# Side chains at the interface of a nanobody and a PIN domain

The target is a PIN domain-containing protein from Thermodesulfobacteriales.

Target sequence: MKSLVVVDTNVIIRYLIGDHPEHFEKARTFWEQVKLGKVQAFIPESVLAETVYVLLKVYGVPKEKAVEKLSQLLDYKGLEGELAVYREALVLFGARKVDIVDAIVLAWGNVKGYRPFSFDRDVARN

Starting nanobody, numbered sequentially rather than by an antibody scheme: QVQLVESGGGLVQPGRSLRLSCAASGYIASYEVRAWYRQAPGKQRELVASILYNGKANYADSVKGRFTISRDNGKNTVYLQMNSLKPEDTAVYYCNVRLSDYWGQGTQVTVSS

Folding the sequences together gives this model.
Amino acid sequence: MKSLVVVDTNVIIRYLIGDHPEHFEKARTFWEQVKLGKVQAFIPESVLAETVYVLLKVYGVPKEKAVEKLSQLLDYKGLEGELAVYREALVLFGARKVDIVDAIVLAWGNVKGYRPFSFDRDVARN
Amino acid sequence: QVQLVESGGGLVQPGRSLRLSCAASGYIASYEVRAWYRQAPGKQRELVASILYNGKANYADSVKGRFTISRDNGKNTVYLQMNSLKPEDTAVYYCNVRLSDYWGQGTQVTVSS
């Protein structure tokens, strides 16, 4: 079993935003190794969702820019997990009036063929 | 395409001050973090200071208390006031716009004993 690093939200935020110099330097070193495939990393779905929330609501990053930057991160060679679901969730989030959690539900449906069940009109309508 | 132009670098003695400026040629969105990085010969480029649109600033430990980042949103310019300069501050200083990944060409600061 090779080491697989599970990241929290701030490891992503410090890297993307760059507003904490000491944390940024550590995050940059880590993510550069992940980009090259030298380190394997996993982003939990809850961390993906929280990262979107923090970018939009705490830092005021517009949806389109957040989707762009997270999609680029998901292309890093060392990332593990259900990346097709994550990429589809970001596409849906960017294209529709749904929050990121709803986009993830829809993405599981689109990628895996599952049928969503939701009380949210925007999810059920799909 | 936005261009960033740094100015204000030079050769100074230890203990002296310099003020760097970074002018941007076009629109920079308010969510962008503006920053100064530096790169000494043979070393990796490092983040020195960052500033949010609302004026909140953060600093690397090595410069806290000596350097102050500020911004003039009306002139689309960011400044780095560097006081009590040390030889280890010798580097090329670059300004940056984080999410859009705009970089200046750099300005040399040399602190020579």

Every structure and outcome here is a computer prediction, with nothing measured in a laboratory.

## CDR3 and the flanking loops

The first variant, S100→R, is predicted to weaken affinity for the target. In the starting binder, S100 of CDR3 makes no consistent contact, and with arginine there the complex cannot be modelled reliably. A long, positive side chain may be unwelcome near the target's K65, though no lost contact at this position explains the result. The starting design remains the incumbent, the best design so far.

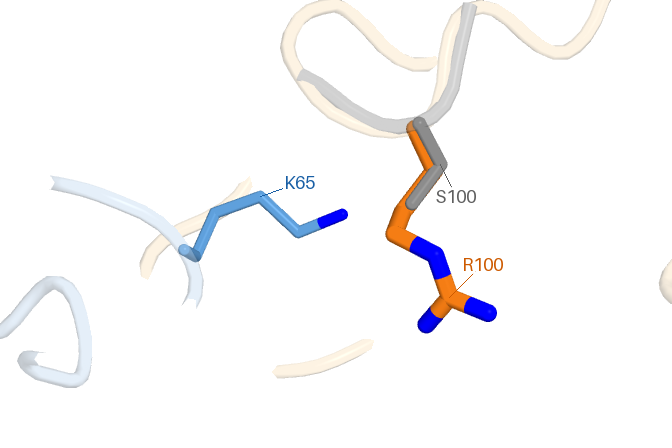
S100→R near target K65, with the old side chain in gray, the new one in orange and the target residue in blue. Here and below, any dashes link polar atoms that lie close in one sampled model; the text goes by what most predictions agree on, which may be fewer bonds.

Y59→R/S100→N is, by prediction, a probable improvement. The binder's N100 gains a hydrogen bond to target K65, while its CDR2 residue 59 only grazes target P21 as either tyrosine or arginine. Binder N58 also stops resting against target D19. A neutral amide that can accept a bond from lysine is a plausible source of the gain, but neither mutation is tested alone. Both pass into the new incumbent.

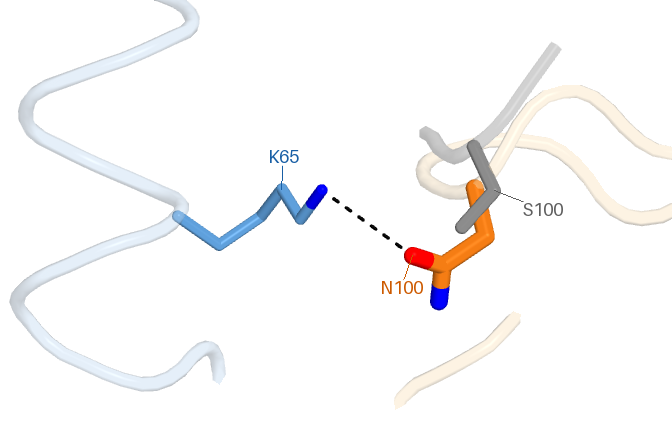
S100→N beside target K65.

Set against the incumbent, the Y31→W/S50→K variant has far inferior computed binding. In the incumbent, Y31 of CDR1 lies against target V61 and P62, while S50 of CDR2 touches target D19 and hydrogen-bonds to the backbone of G18 and D19. The variant has no dependable placement. Both replacements are larger, so either could crowd a close fit.

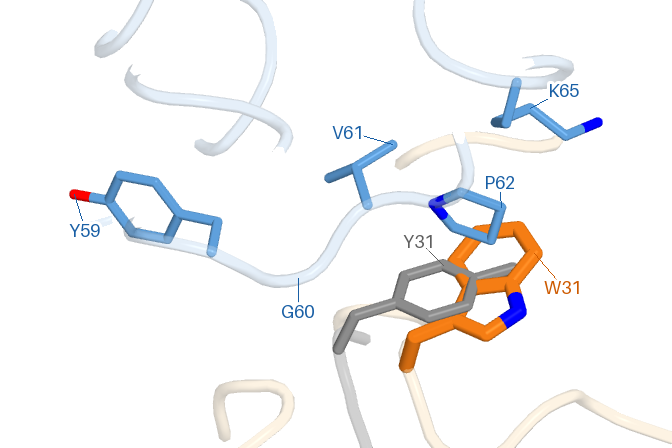
Y31→W with target Y59, G60, V61, P62 and K65.

Introducing R59→T/L99→A is expected to lower binding sharply. The binder's L99, in CDR3, nestles against target V61 and K69 and shares a backbone hydrogen bond with K69, whereas its R59 only brushes target P21. The new contacts are too uncertain to read. Alanine lacks most of leucine's nonpolar surface, which makes it the likelier cause, although threonine may contribute.

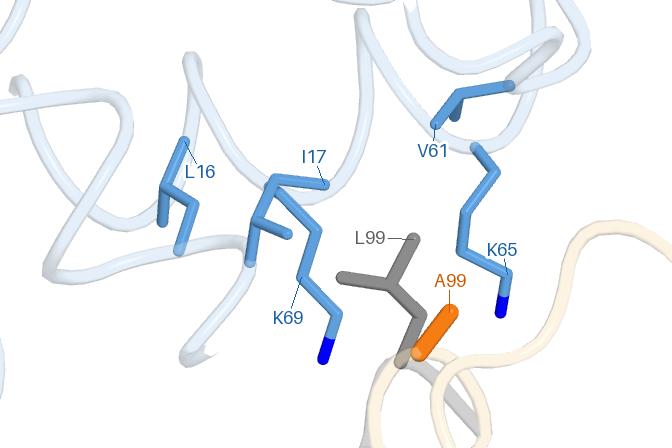
L99→A laid onto the earlier design's pose, with target L16, I17, V61, K65 and K69.

The Y31→I/R98→N variant is predicted to be a much weaker binder than the incumbent. R98 in the binder's CDR3 hydrogen-bonds to the backbone of target Y15 and L16 and lies against I17 and F24. Arginine suits such a site because its long stem can cover nonpolar groups while its tip donates to carbonyls. Asparagine is probably too short to do the same, but the variant yields no trustworthy structure and also loses the ring at binder position 31.

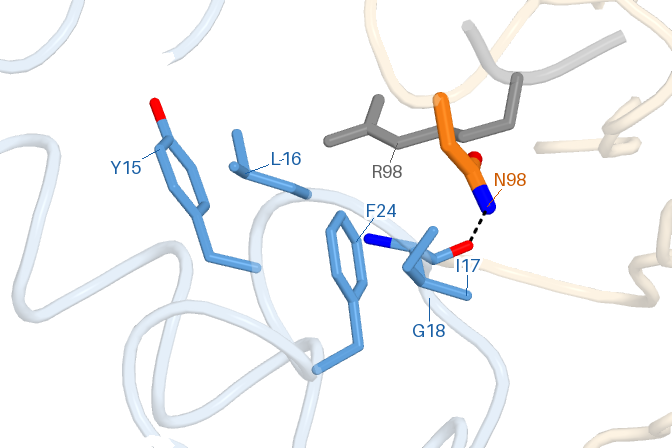
R98→N with target Y15, L16, I17, G18 and F24.

## CDR2 and the target loop around D19

K56→R leaves predicted affinity about as it is. Neither lysine nor arginine at this CDR2 position keeps a lasting contact with the target, so exchanging one positive side chain for another presumably changes little. The incumbent keeps K56.

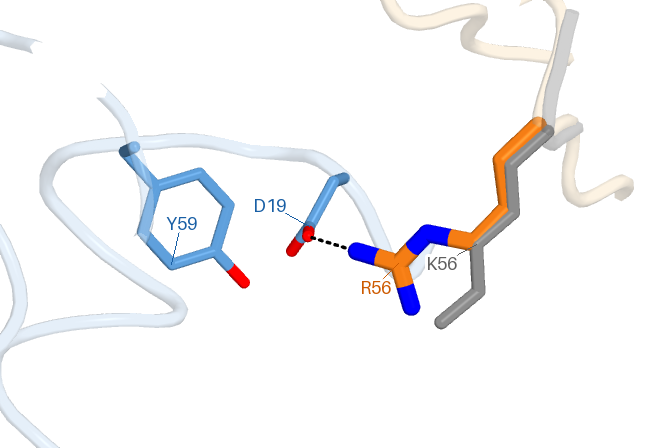
K56→R with target D19 and Y59.

For N58→G, the prediction is a large improvement in binding. The binder's N58 hydrogen-bonds to the backbone of target D19 and presses against P21, whereas glycine only skims those residues. The contacts alone therefore do not explain the gain. Removing the side chain may relieve crowding or let CDR2 adopt a more comfortable backbone shape. G58 joins the incumbent.

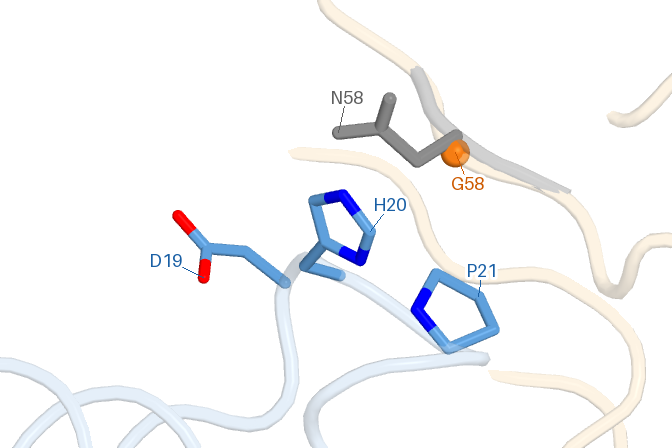
N58→G with target D19, H20 and P21.

## The surface facing target I17 and G18

Compared with this incumbent, Y31→I/V33→P/R98→S is far inferior in modelled binding. Beforehand, binder Y31 covers target G60, V61 and P62, binder V33 meets target I17, and binder R98 holds its mixed polar and nonpolar site. Afterwards, no clear binding arrangement emerges. Serine cannot match arginine's reach, a plausible cause, but the effects of the three mutations cannot be separated.

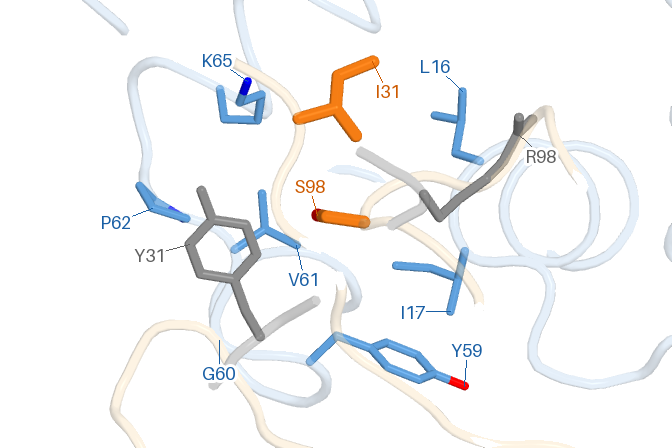
R98→S and Y31→I with target residues including L16, I17, V61 and P62.

Introducing Y31→F/V33→E/R98→I is predicted to reduce binding greatly. The complex is again too uncertain for its contacts to be described. Phenylalanine preserves the ring that faces target P62, but glutamate brings a charge to a position beside nonpolar target I17, and isoleucine has no side-chain donor for the backbone of target Y15 and L16. Either of the last two changes could be costly.

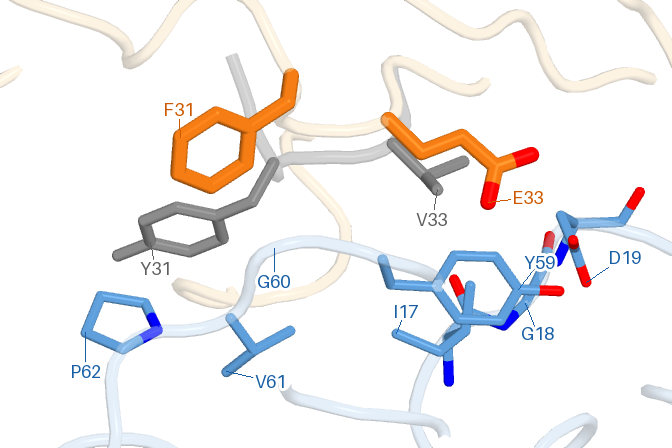
Y31→F and V33→E laid onto the earlier design's pose, with target residues including I17, G18, V61 and P62.

The S50→P variant is computed to be a far weaker binder than the incumbent. The binder's serine hydrogen-bonds to the backbone of target G18 and D19, and proline trades those bonds for contact with target P21. Proline has neither a hydroxyl nor a backbone NH, and it restricts the chain's shape. Lost bonding, local distortion or both probably outweigh the new contact, and S50 stays.

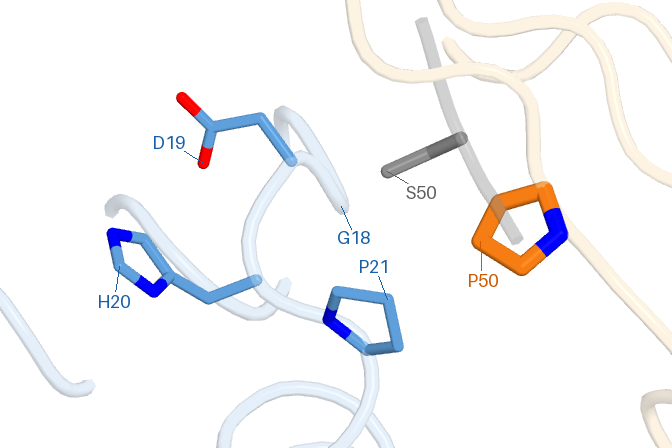
S50→P with target G18, D19, H20 and P21.

V33→P/Y53→N/R59→Y improves predicted affinity for the target. The mutated binder positions show little change: P33 meets target I17 as valine does, residue 53 still has no stable contact, and the restored tyrosine at 59 only brushes target P21. The gains appear elsewhere, as binder L52 settles against the target's D19 and Y59, and binder L99 reaches target K65. This suggests a small reseating of the loops, which cannot be assigned to any one mutation. All three are carried forward.

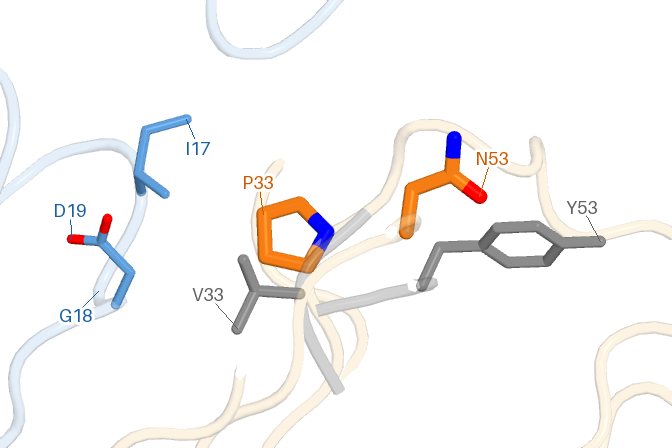
V33→P and Y53→N with target I17, G18 and D19.

## Contacts around target P21, F24 and P62

Y59→K/R98→L is, in prediction, a severe impairment. The binder's Y59 has only a glancing contact with target P21, while its R98 still bonds to the backbone of target Y15 and L16. The variant cannot be placed with confidence. Leucine could in principle cover target I17 and F24, so the result hints that nonpolar surface alone is not enough at position 98, although the lysine may share responsibility.

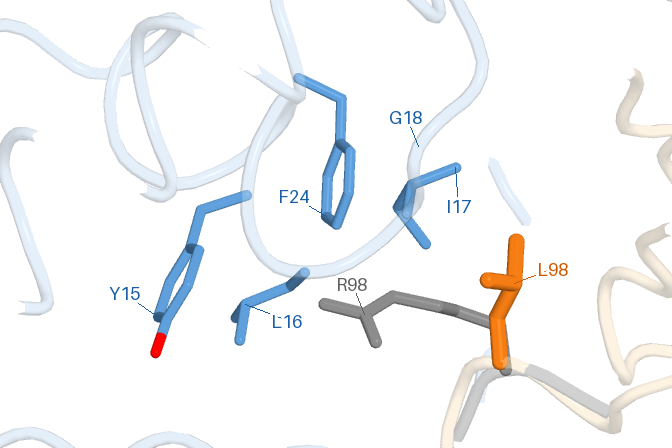
R98→L with target Y15, L16, I17, G18 and F24.

When Y31→K/Y59→H is set against the incumbent, its expected binding is far inferior. Binder Y31 rests on target P62 before the change, and no reliable complex is found after it. Aromatic rings often stack well on proline, whereas lysine offers no flat face and brings positive charge near target K65. That is a reasonable explanation, but the histidine is not tested separately.

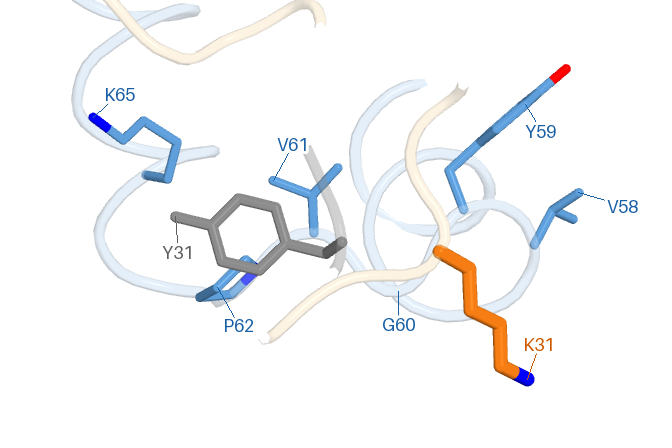
Y31→K with target V58, Y59, G60, V61, P62 and K65.

Introducing G58→I/R98→L is expected to cut binding steeply. The variant has no settled position on the target, so any explanation rests on the old contacts. Isoleucine puts a branched side chain where the binder's glycine skims target D19 and P21, and leucine again removes the arginine tip that bonds to the target backbone. Both changes may do harm.

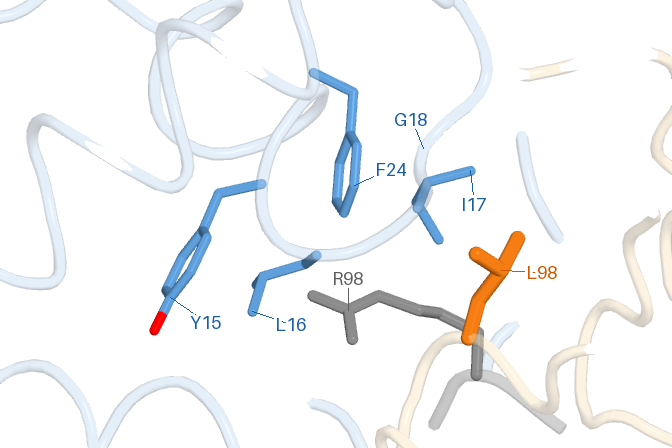
R98→L beside target Y15 through G18 and F24.

The G58→N variant is modelled as a much weaker binder than the incumbent. The restored asparagine hydrogen-bonds to the backbone of target D19 and lies against D19 and P21, both of which glycine hardly contacts. This single reversal confirms the preference for glycine in a second sequence background. Added contacts need not help, perhaps because making them strains the loop or holds the rest of the interface slightly apart.

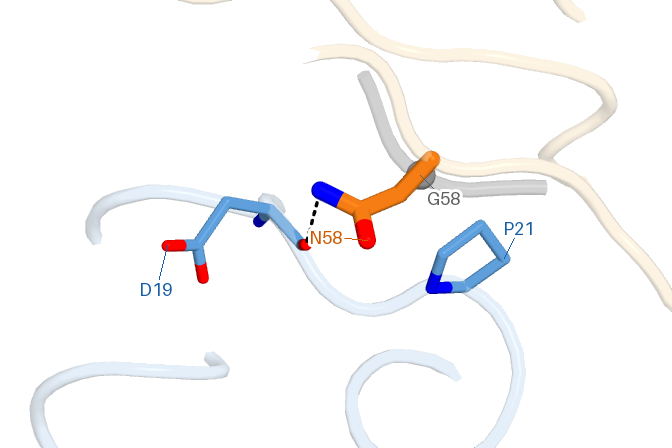
G58→N with target D19 and P21.

Y31→L/Y59→I/L99→V greatly weakens predicted affinity. In the incumbent, L99 spans target V61, K65 and K69, Y31 meets target P62, and the binder's Y59 lightly touches target P21. The variant's contacts remain unresolved. All three replacements are nonpolar, so shape may be the issue: valine is shorter than leucine, and leucine lacks tyrosine's ring. No single mutation can be blamed.

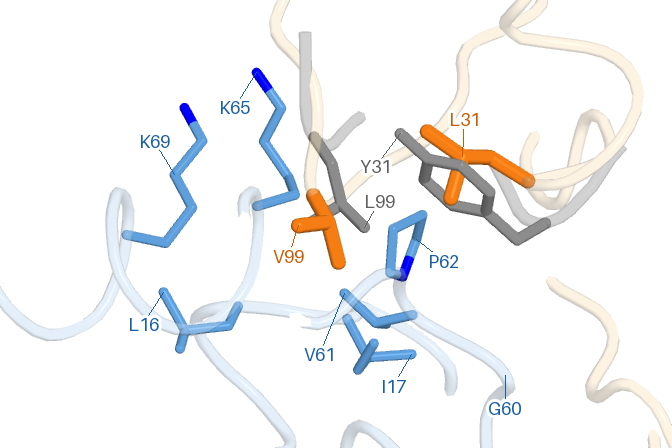
L99→V and Y31→L with target residues including V61, P62, K65 and K69.

## The whole interface

The best design overall carries V33→P/Y53→N/N58→G/S100→N relative to the start. Its predicted binding is far better, and its interface is modelled with confidence.

Final sequence: QVQLVESGGGLVQPGRSLRLSCAASGYIASYEPRAWYRQAPGKQRELVASILNNGKAGYADSVKGRFTISRDNGKNTVYLQMNSLKPEDTAVYYCNVRLNDYWGQGTQVTVSS

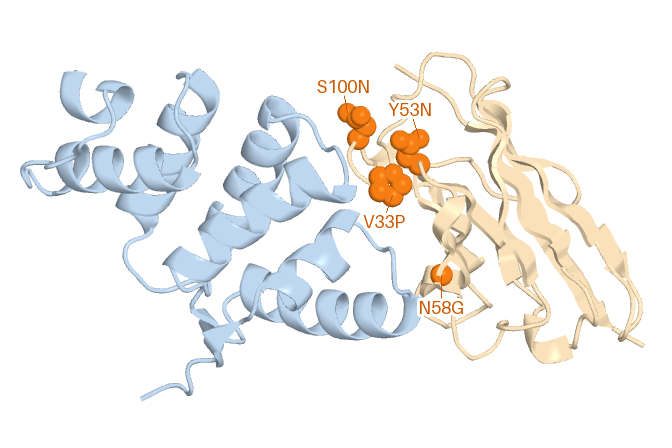
The final complex, with the target in pale blue, the binder in pale orange and the side chains that differ from the start as orange spheres.

The predictions favor a binder that combines backbone hydrogen bonds with nonpolar contact along target Y15 to F24. In CDR3, that means arginine at 98 to reach the backbone of target Y15 and L16 while covering I17 and F24. Beside it, they favor leucine at 99 against target V61, K65 and K69, and a neutral hydrogen-bonding residue such as asparagine at 100 for target K65. In CDR1, the favored design has tyrosine at 31 against target P62 and a compact nonpolar residue at 33 against target I17. The evidence for 31, 33, 98 and 99, and for asparagine at 100, comes only from combined mutations.

The clearest preferences lie in CDR2, where single mutations support serine at 50, bonded to the backbone of target G18, and glycine at 58. Binder L52 and framework residues Y37, R45, L47 and D61 also make contact, but their alternatives are untested. The predictions argue against proline at 50, asparagine or added bulk at 58, and arginine at 100, and they disfavor every tested combination that replaces the binder's Y31, R98 or L99.